Side-chain swaps in an antibody Fv against an HTH cro/C1-type protein

A lone tryptophan marks the site, sitting in a loop just ahead of a helix rich in hydrophobic side chains. It belongs to the target, an HTH cro/C1-type domain-containing protein from Eubacteriales, and the sequence here may be just one domain of that protein. The binder is an antibody Fv. Every structure and outcome below is computed rather than measured, with binding predicted from how a model scores the interface.

Target sequence: MPKEQIVCRRLKGLMAENDITVQNLSKKMGISEELLEQKINGGCDWLFVETMFIVKEFGFSEVKEVFPELY

Starting Fv: VH: EVKLQESGPGLVAPSQSLSITCTVSGFSYIPYVDNWVRQPPGKGLEWLGMITYDGAEYYNSALKSRLSISKDNSKSQVFLKMNSLQTDDTARYYCARYESDPEQHLGTYWGQGTSVTVSS VL: DIELTQSPASLAVSLGQRATISCRASKSIKKGGGKRMFWYQQKPGQPPKLLIYLASKRASGVPDRFWGSGSGTDFTLNIHPVEEEDAATYYCQHPYDFRSTFGAGTKLEIK

Binder residues are labelled heavy or light, and numbering runs sequentially along each chain, without an antibody scheme. Each mutant is made from the working design, meaning the best design so far, and is compared with it. At first this is the starting Fv, which the model cannot place on the target with confidence.

1. Tyrosine in place of light Phe98, in CDR-L3, gives a mutant that is inferior by the score. The swap keeps the aromatic ring and adds a hydroxyl at its tip, making the side chain longer and more polar. Neither version of the Fv settles into a reliable position on the target, so there are no contacts to explain the drop. The starting Fv remains the working design.

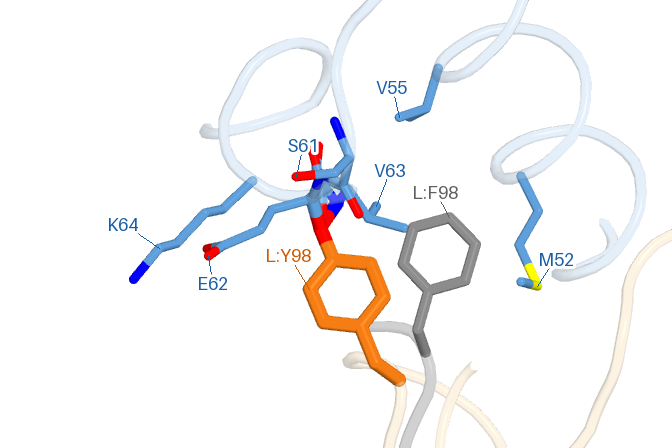
Tyrosine in place of light Phe98, with the old side chain in gray, the new one in orange, and target Met52, Val55, Ser61, Glu62, Val63 and Lys64 in blue. Throughout, dashed lines are the polar contacts of just the one model drawn; only those that persist from model to model count as bonds in the text.

2. With methionine in place of light Gly33, in CDR-L1, the Fv is far more likely to bind, by the model. A well-defined complex now appears. The backbone of light Met33 hydrogen-bonds to the backbone of target Leu70, near the C-terminus, and the residue also rests against that leucine. Glycine could form the same backbone bond, so the gain probably comes from adding a hydrophobic side chain, from restraining a flexible run of glycines, or from both. This mutant becomes the working design.

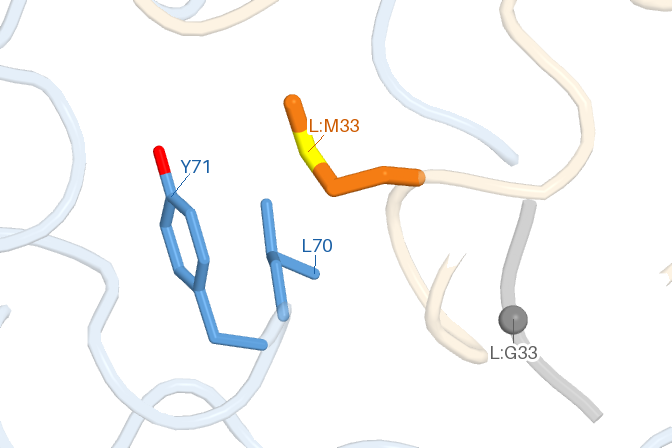
Methionine in place of light Gly33, with the two designs superposed beside target Leu70 and Tyr71.

3. Tyrosine in place of light Asp97, in CDR-L3, is far inferior by the score. The aspartate lies against target Tyr71 and hydrogen-bonds to it, though it also sits near the like charge of target Glu62. Tyrosine removes that possible repulsion, yet the model can no longer dock the Fv reliably. A large ring may be a poor fit where a short polar group has been making a specific bond. Light Asp97 stays.

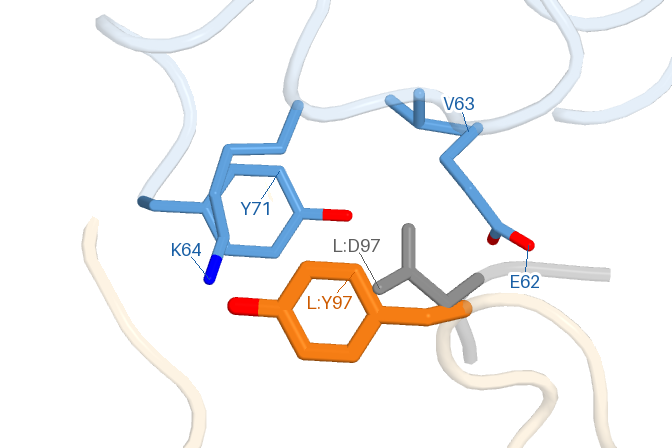
Tyrosine in place of light Asp97, overlaid near target Glu62, Val63, Lys64 and Tyr71.

4. Glycine in place of heavy Tyr98, in CDR-H3, leaves the Fv much less likely to bind, by the model. In the working design the tyrosine leans against Phe48 on the target's hydrophobic helix, whereas the mutant has no dependable placement. Glycine both deletes the ring and loosens the backbone at the base of the loop, and this swap cannot separate the two effects. The tyrosine is kept.

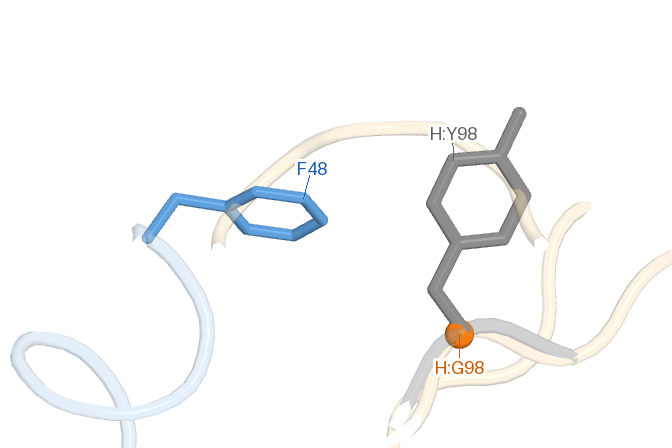
Glycine in place of heavy Tyr98, shown in superposition next to target Phe48.

5. The mutant with asparagine in place of light Asp97 is inferior by the score. Asparagine has nearly the shape of aspartate and no charge to oppose target Glu62, but it loses the hydrogen bond to target Tyr71 and only grazes that residue. Elsewhere, heavy Leu106 comes away from target Val49. With both neutral replacements faring worse, the likely reading is that the carboxylate contributes more than the nearby negative charge costs. The working design is unchanged.

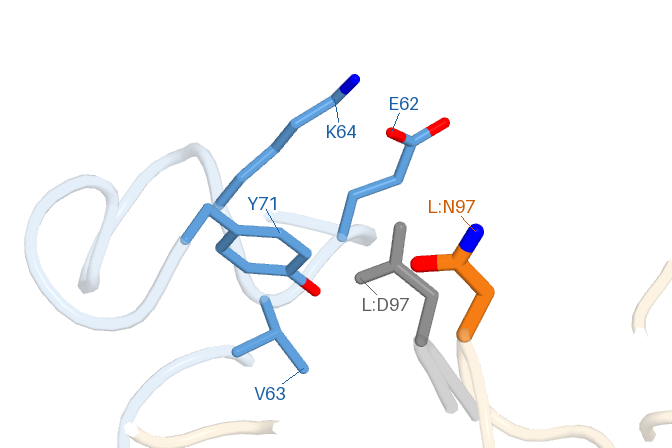
Asparagine in place of light Asp97, with target Glu62, Val63, Lys64 and Tyr71.

6. Lysine in place of heavy Tyr58, in CDR-H2, makes binding far less likely, by the model. The tyrosine hydrogen-bonds to target Lys56 and to the backbone of target Ser61. With lysine, the predicted complex becomes uncertain. A flexible, positively charged chain is plausibly a poor substitute for a ring that holds a hydroxyl in position, especially beside a lysine on the target. The swap is dropped.

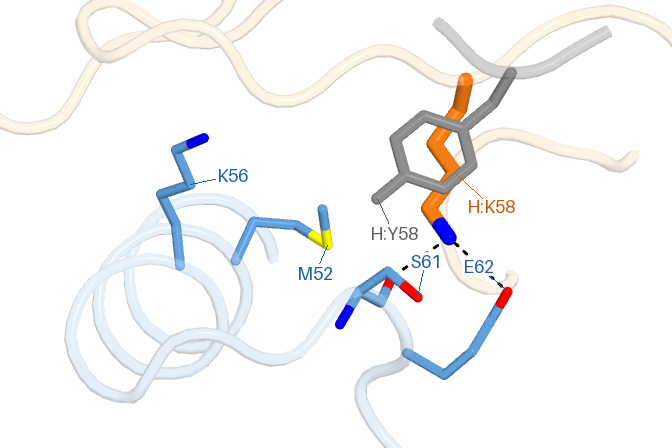
Lysine in place of heavy Tyr58, near target Met52, Lys56, Ser61 and Glu62.

7. Leucine in place of heavy Tyr53, also in CDR-H2, is superior by the score. The tyrosine contacts target Met52 and Phe53, while the smaller leucine keeps only Phe53. Around it, heavy Pro31 meets target Glu50, and heavy Met50 takes over from heavy Thr52 against target Met52. Farther off, light Asp97 gives up its hydrogen bond and packing with target Tyr71 and bonds to the backbone of target Val63. Since the swapped residue itself touches less, the benefit may come from letting the whole Fv seat itself differently. Heavy Leu53 joins light Met33 in the working design.

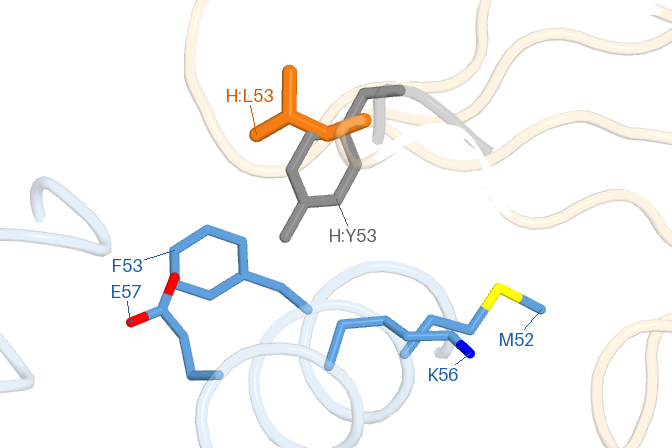
Leucine in place of heavy Tyr53, with target Met52, Phe53, Lys56 and Glu57.

8. With aspartate in place of heavy Pro102, in CDR-H3, the mutant is far inferior by the score. The proline only brushes target Gly30 and Ile31, and the aspartate finds no lasting partner. Nearby, heavy Gln104 loses its hydrogen bond to target Glu50. So large a penalty for so light a contact suggests that proline mainly holds the loop in shape, although the added negative charge could also contribute. The proline stays.

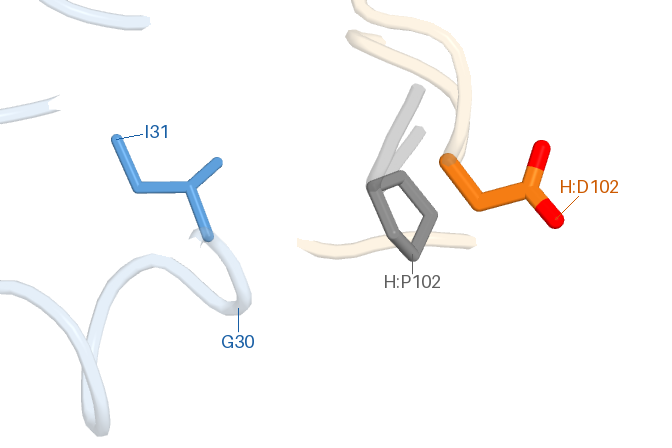
Aspartate in place of heavy Pro102, beside target Gly30 and Ile31.

9. An Fv with leucine in place of light Phe98 is much less likely to bind, by the model. In the working design the ring nestles among target Met52, Val55, Lys56, Ser61, Glu62 and Val63, but with leucine the model finds no convincing arrangement. Leucine is hydrophobic too, so the size and flat face of the ring seem to matter. Tyrosine also falls short here, albeit in the starting Fv, which points to a preference for a plain phenyl ring. Light Phe98 is retained.

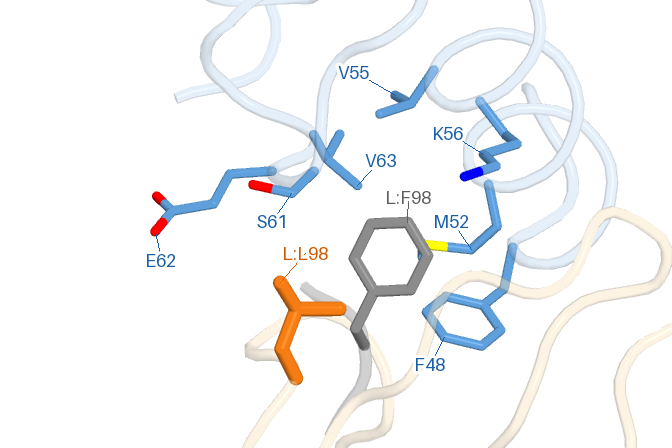
Leucine in place of light Phe98, among target Phe48, Met52, Val55, Lys56, Ser61, Glu62 and Val63.

10. Serine in place of heavy Thr52, in CDR-H2, proves far inferior by the score. Either residue makes only glancing contact with target Lys56. The mutant even adds packing, of heavy Pro31 against target Val49 and heavy Ala56 against target Lys56, so the contacts do not explain the result. Threonine's extra methyl group may support the loop from within, but that is conjecture. The working design keeps threonine.

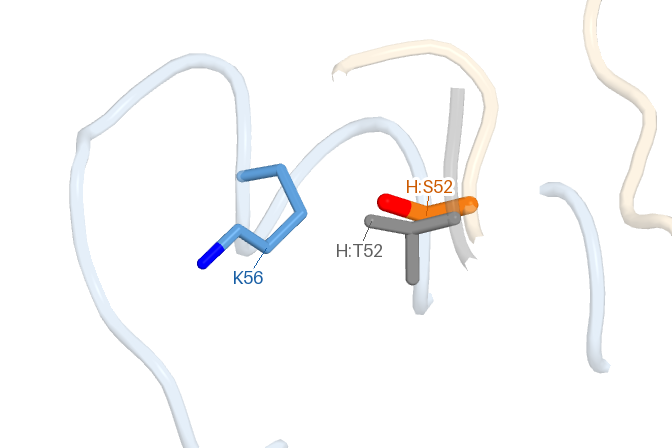
Serine in place of heavy Thr52, next to target Lys56.

11. Glutamine in place of light Arg36, in CDR-L1, makes the Fv more likely to bind, by the model. Arginine lies along target Phe48 and hydrogen-bonds to target Thr51, whereas the shorter, neutral glutamine bonds to the backbone of target Trp46. Heavy Pro31 gains contact with target Val49, and heavy Met50 with target Phe48. There are apparent costs as well: heavy Leu53 leaves target Phe53, heavy Tyr98 leaves target Phe48, heavy Tyr58 loses its bond to target Lys56, and heavy Asp54 approaches the like charge of target Glu57. The amide's backbone bond and the new hydrophobic packing presumably outweigh these. Light Gln36 is carried forward.

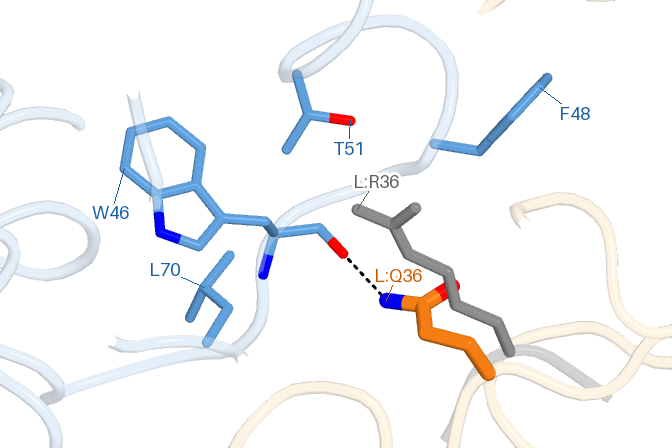
Glutamine in place of light Arg36, with target Trp46, Phe48, Thr51 and Leu70.

12. Glycine in place of light Lys31, in CDR-L1, is about level with the working design by the score. The lysine rests against target Tyr71, while glycine just skims target Ile6 and Leu70. Removing the whole side chain has little effect, which suggests that its contact with the tyrosine carries little weight. The swap is not adopted.

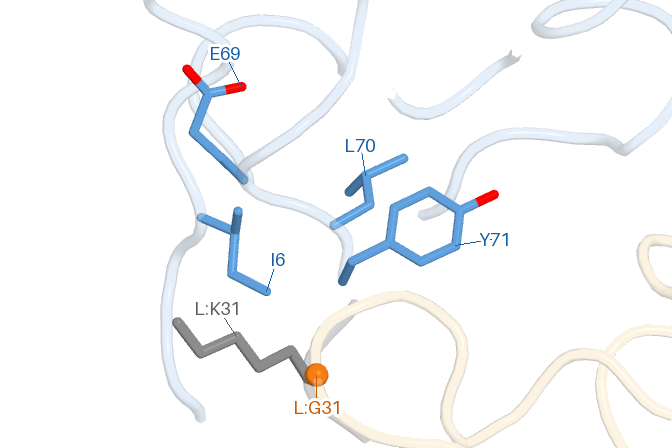
Glycine in place of light Lys31, near target Ile6, Glu69, Leu70 and Tyr71.

13. Proline in place of light Met33 yields a mutant that is less likely to bind, by the model. Like methionine, proline sits against target Leu70 and Tyr71, but the backbone hydrogen bond to Leu70 disappears, as does the one from neighbouring light Gly32. Light Lys31 also parts from target Tyr71, and a gained contact between light Phe98 and target Met52 does not make up the difference. Proline has no backbone NH and restricts the shape of the chain, so it probably disrupts the pairing of the two backbones. Methionine may beat both glycine and proline because it offers a hydrophobic side chain together with a normal backbone. It stays in the working design.

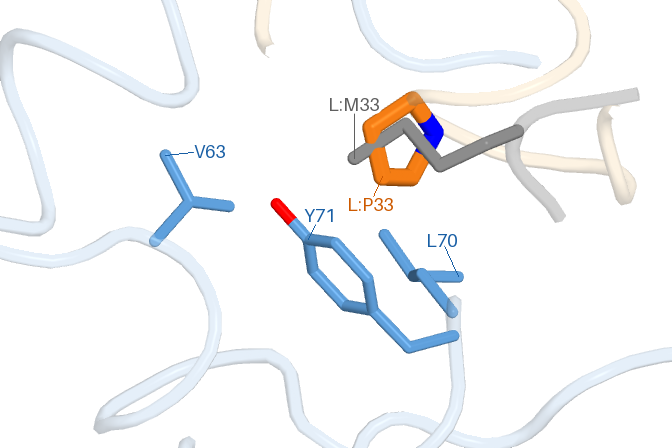
Proline in place of light Met33, with target Val63, Leu70 and Tyr71.

14. With serine in place of light Lys31, the Fv is about as likely to bind as before, by the model. The contact with target Tyr71 gives way to a faint one with target Ile6. This agrees with the glycine mutant, and neither the length nor the charge of lysine appears to be needed here. With no gain from the swap, light Lys31 remains.

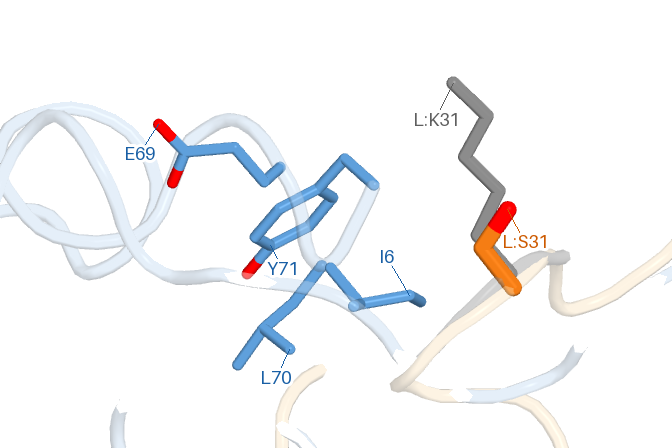
Serine in place of light Lys31, beside target Ile6, Glu69, Leu70 and Tyr71.

15. Aspartate in place of heavy Gln104, in CDR-H3, comes out superior by the score. Glutamine tucks against target Leu35 and Leu47 and hydrogen-bonds to target Lys39 and Glu50. Aspartate keeps the leucine contacts and forms a salt bridge with Lys39, while Glu50 turns from a bonding partner into a neighbouring like charge. The ion pair seems to be worth more than the lost bond and the added repulsion. The swap enters the working design.

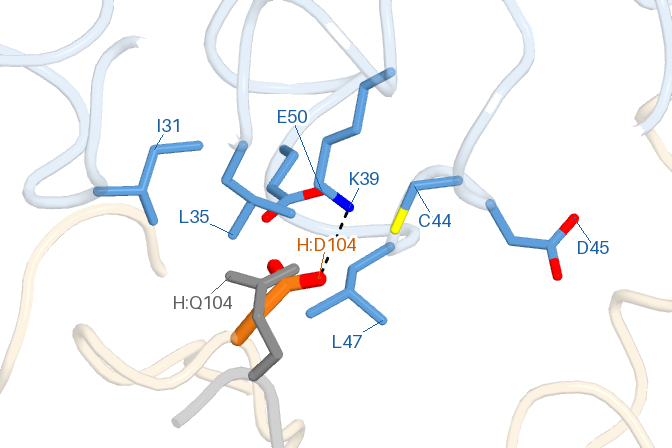
Aspartate in place of heavy Gln104, among target Ile31, Leu35, Lys39, Cys44, Asp45, Leu47 and Glu50.

The best design overall is mutant 15, which carries methionine in place of light Gly33, glutamine in place of light Arg36, leucine in place of heavy Tyr53 and aspartate in place of heavy Gln104. By the model, it is far more likely to bind than the starting Fv, and its interface is predicted with confidence.

Final Fv: VH: EVKLQESGPGLVAPSQSLSITCTVSGFSYIPYVDNWVRQPPGKGLEWLGMITLDGAEYYNSALKSRLSISKDNSKSQVFLKMNSLQTDDTARYYCARYESDPEDHLGTYWGQGTSVTVSS VL: DIELTQSPASLAVSLGQRATISCRASKSIKKGMGKQMFWYQQKPGQPPKLLIYLASKRASGVPDRFWGSGSGTDFTLNIHPVEEEDAATYYCQHPYDFRSTFGAGTKLEIK

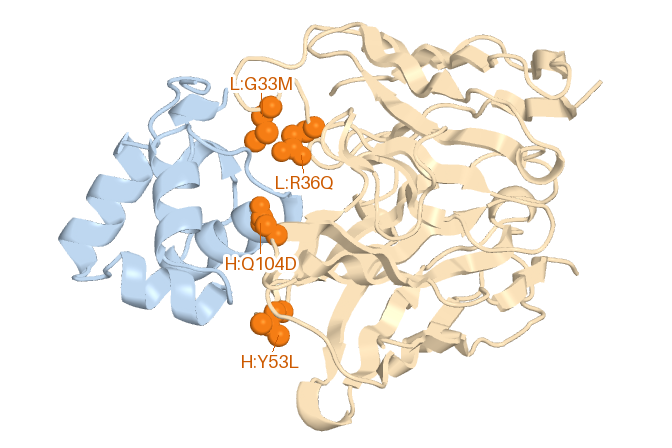
The whole final complex, with the target in pale blue, the binder in pale orange and the side chains that differ from the start as orange spheres.

Against this target, the predictions favor a binder that covers the hydrophobic stretch from target Leu47 to Phe53 with mostly nonpolar and aromatic side chains. In the final complex, target Phe48 is surrounded by heavy Val33, heavy Met50, light Pro95 and light Tyr96, the last of which also hydrogen-bonds to target Thr51. Target Met52 meets heavy Val33, Met50, Thr52 and Tyr58. Heavy Ile30, Pro31 and Leu106 between them cover target Val49 and Phe53, and light Tyr53 and Leu54 lie against target Leu47. Most of these positions are untested by swaps, so their roles rest on the modelled structure.

Around that patch, the predictions favor hydrogen bonds to the target's backbone and a well-placed charge. Light position 33 does best with a hydrophobic methionine that lets it and light Gly32 pair with target Leu70. Light position 36 suits a neutral amide that reaches target Trp46, heavy position 58 a tyrosine that reaches target Ser61, and heavy position 104 a short acid facing target Lys39. Leucine is preferred to tyrosine at heavy position 53, while light position 31 accepts lysine, glycine or serine about equally.

The swaps to avoid, by the model, are glycine or proline at light position 33, lysine at heavy position 58, and asparagine or tyrosine in place of light Asp97, even though they remove a like-charge pairing. The predictions also favor keeping light Phe98 and heavy Thr52, Tyr98 and Pro102. Of these, only heavy Thr52 shows a clear contact in the final complex, yet every replacement tried at them is inferior by the score, including changes as mild as an added hydroxyl or a lost methyl group.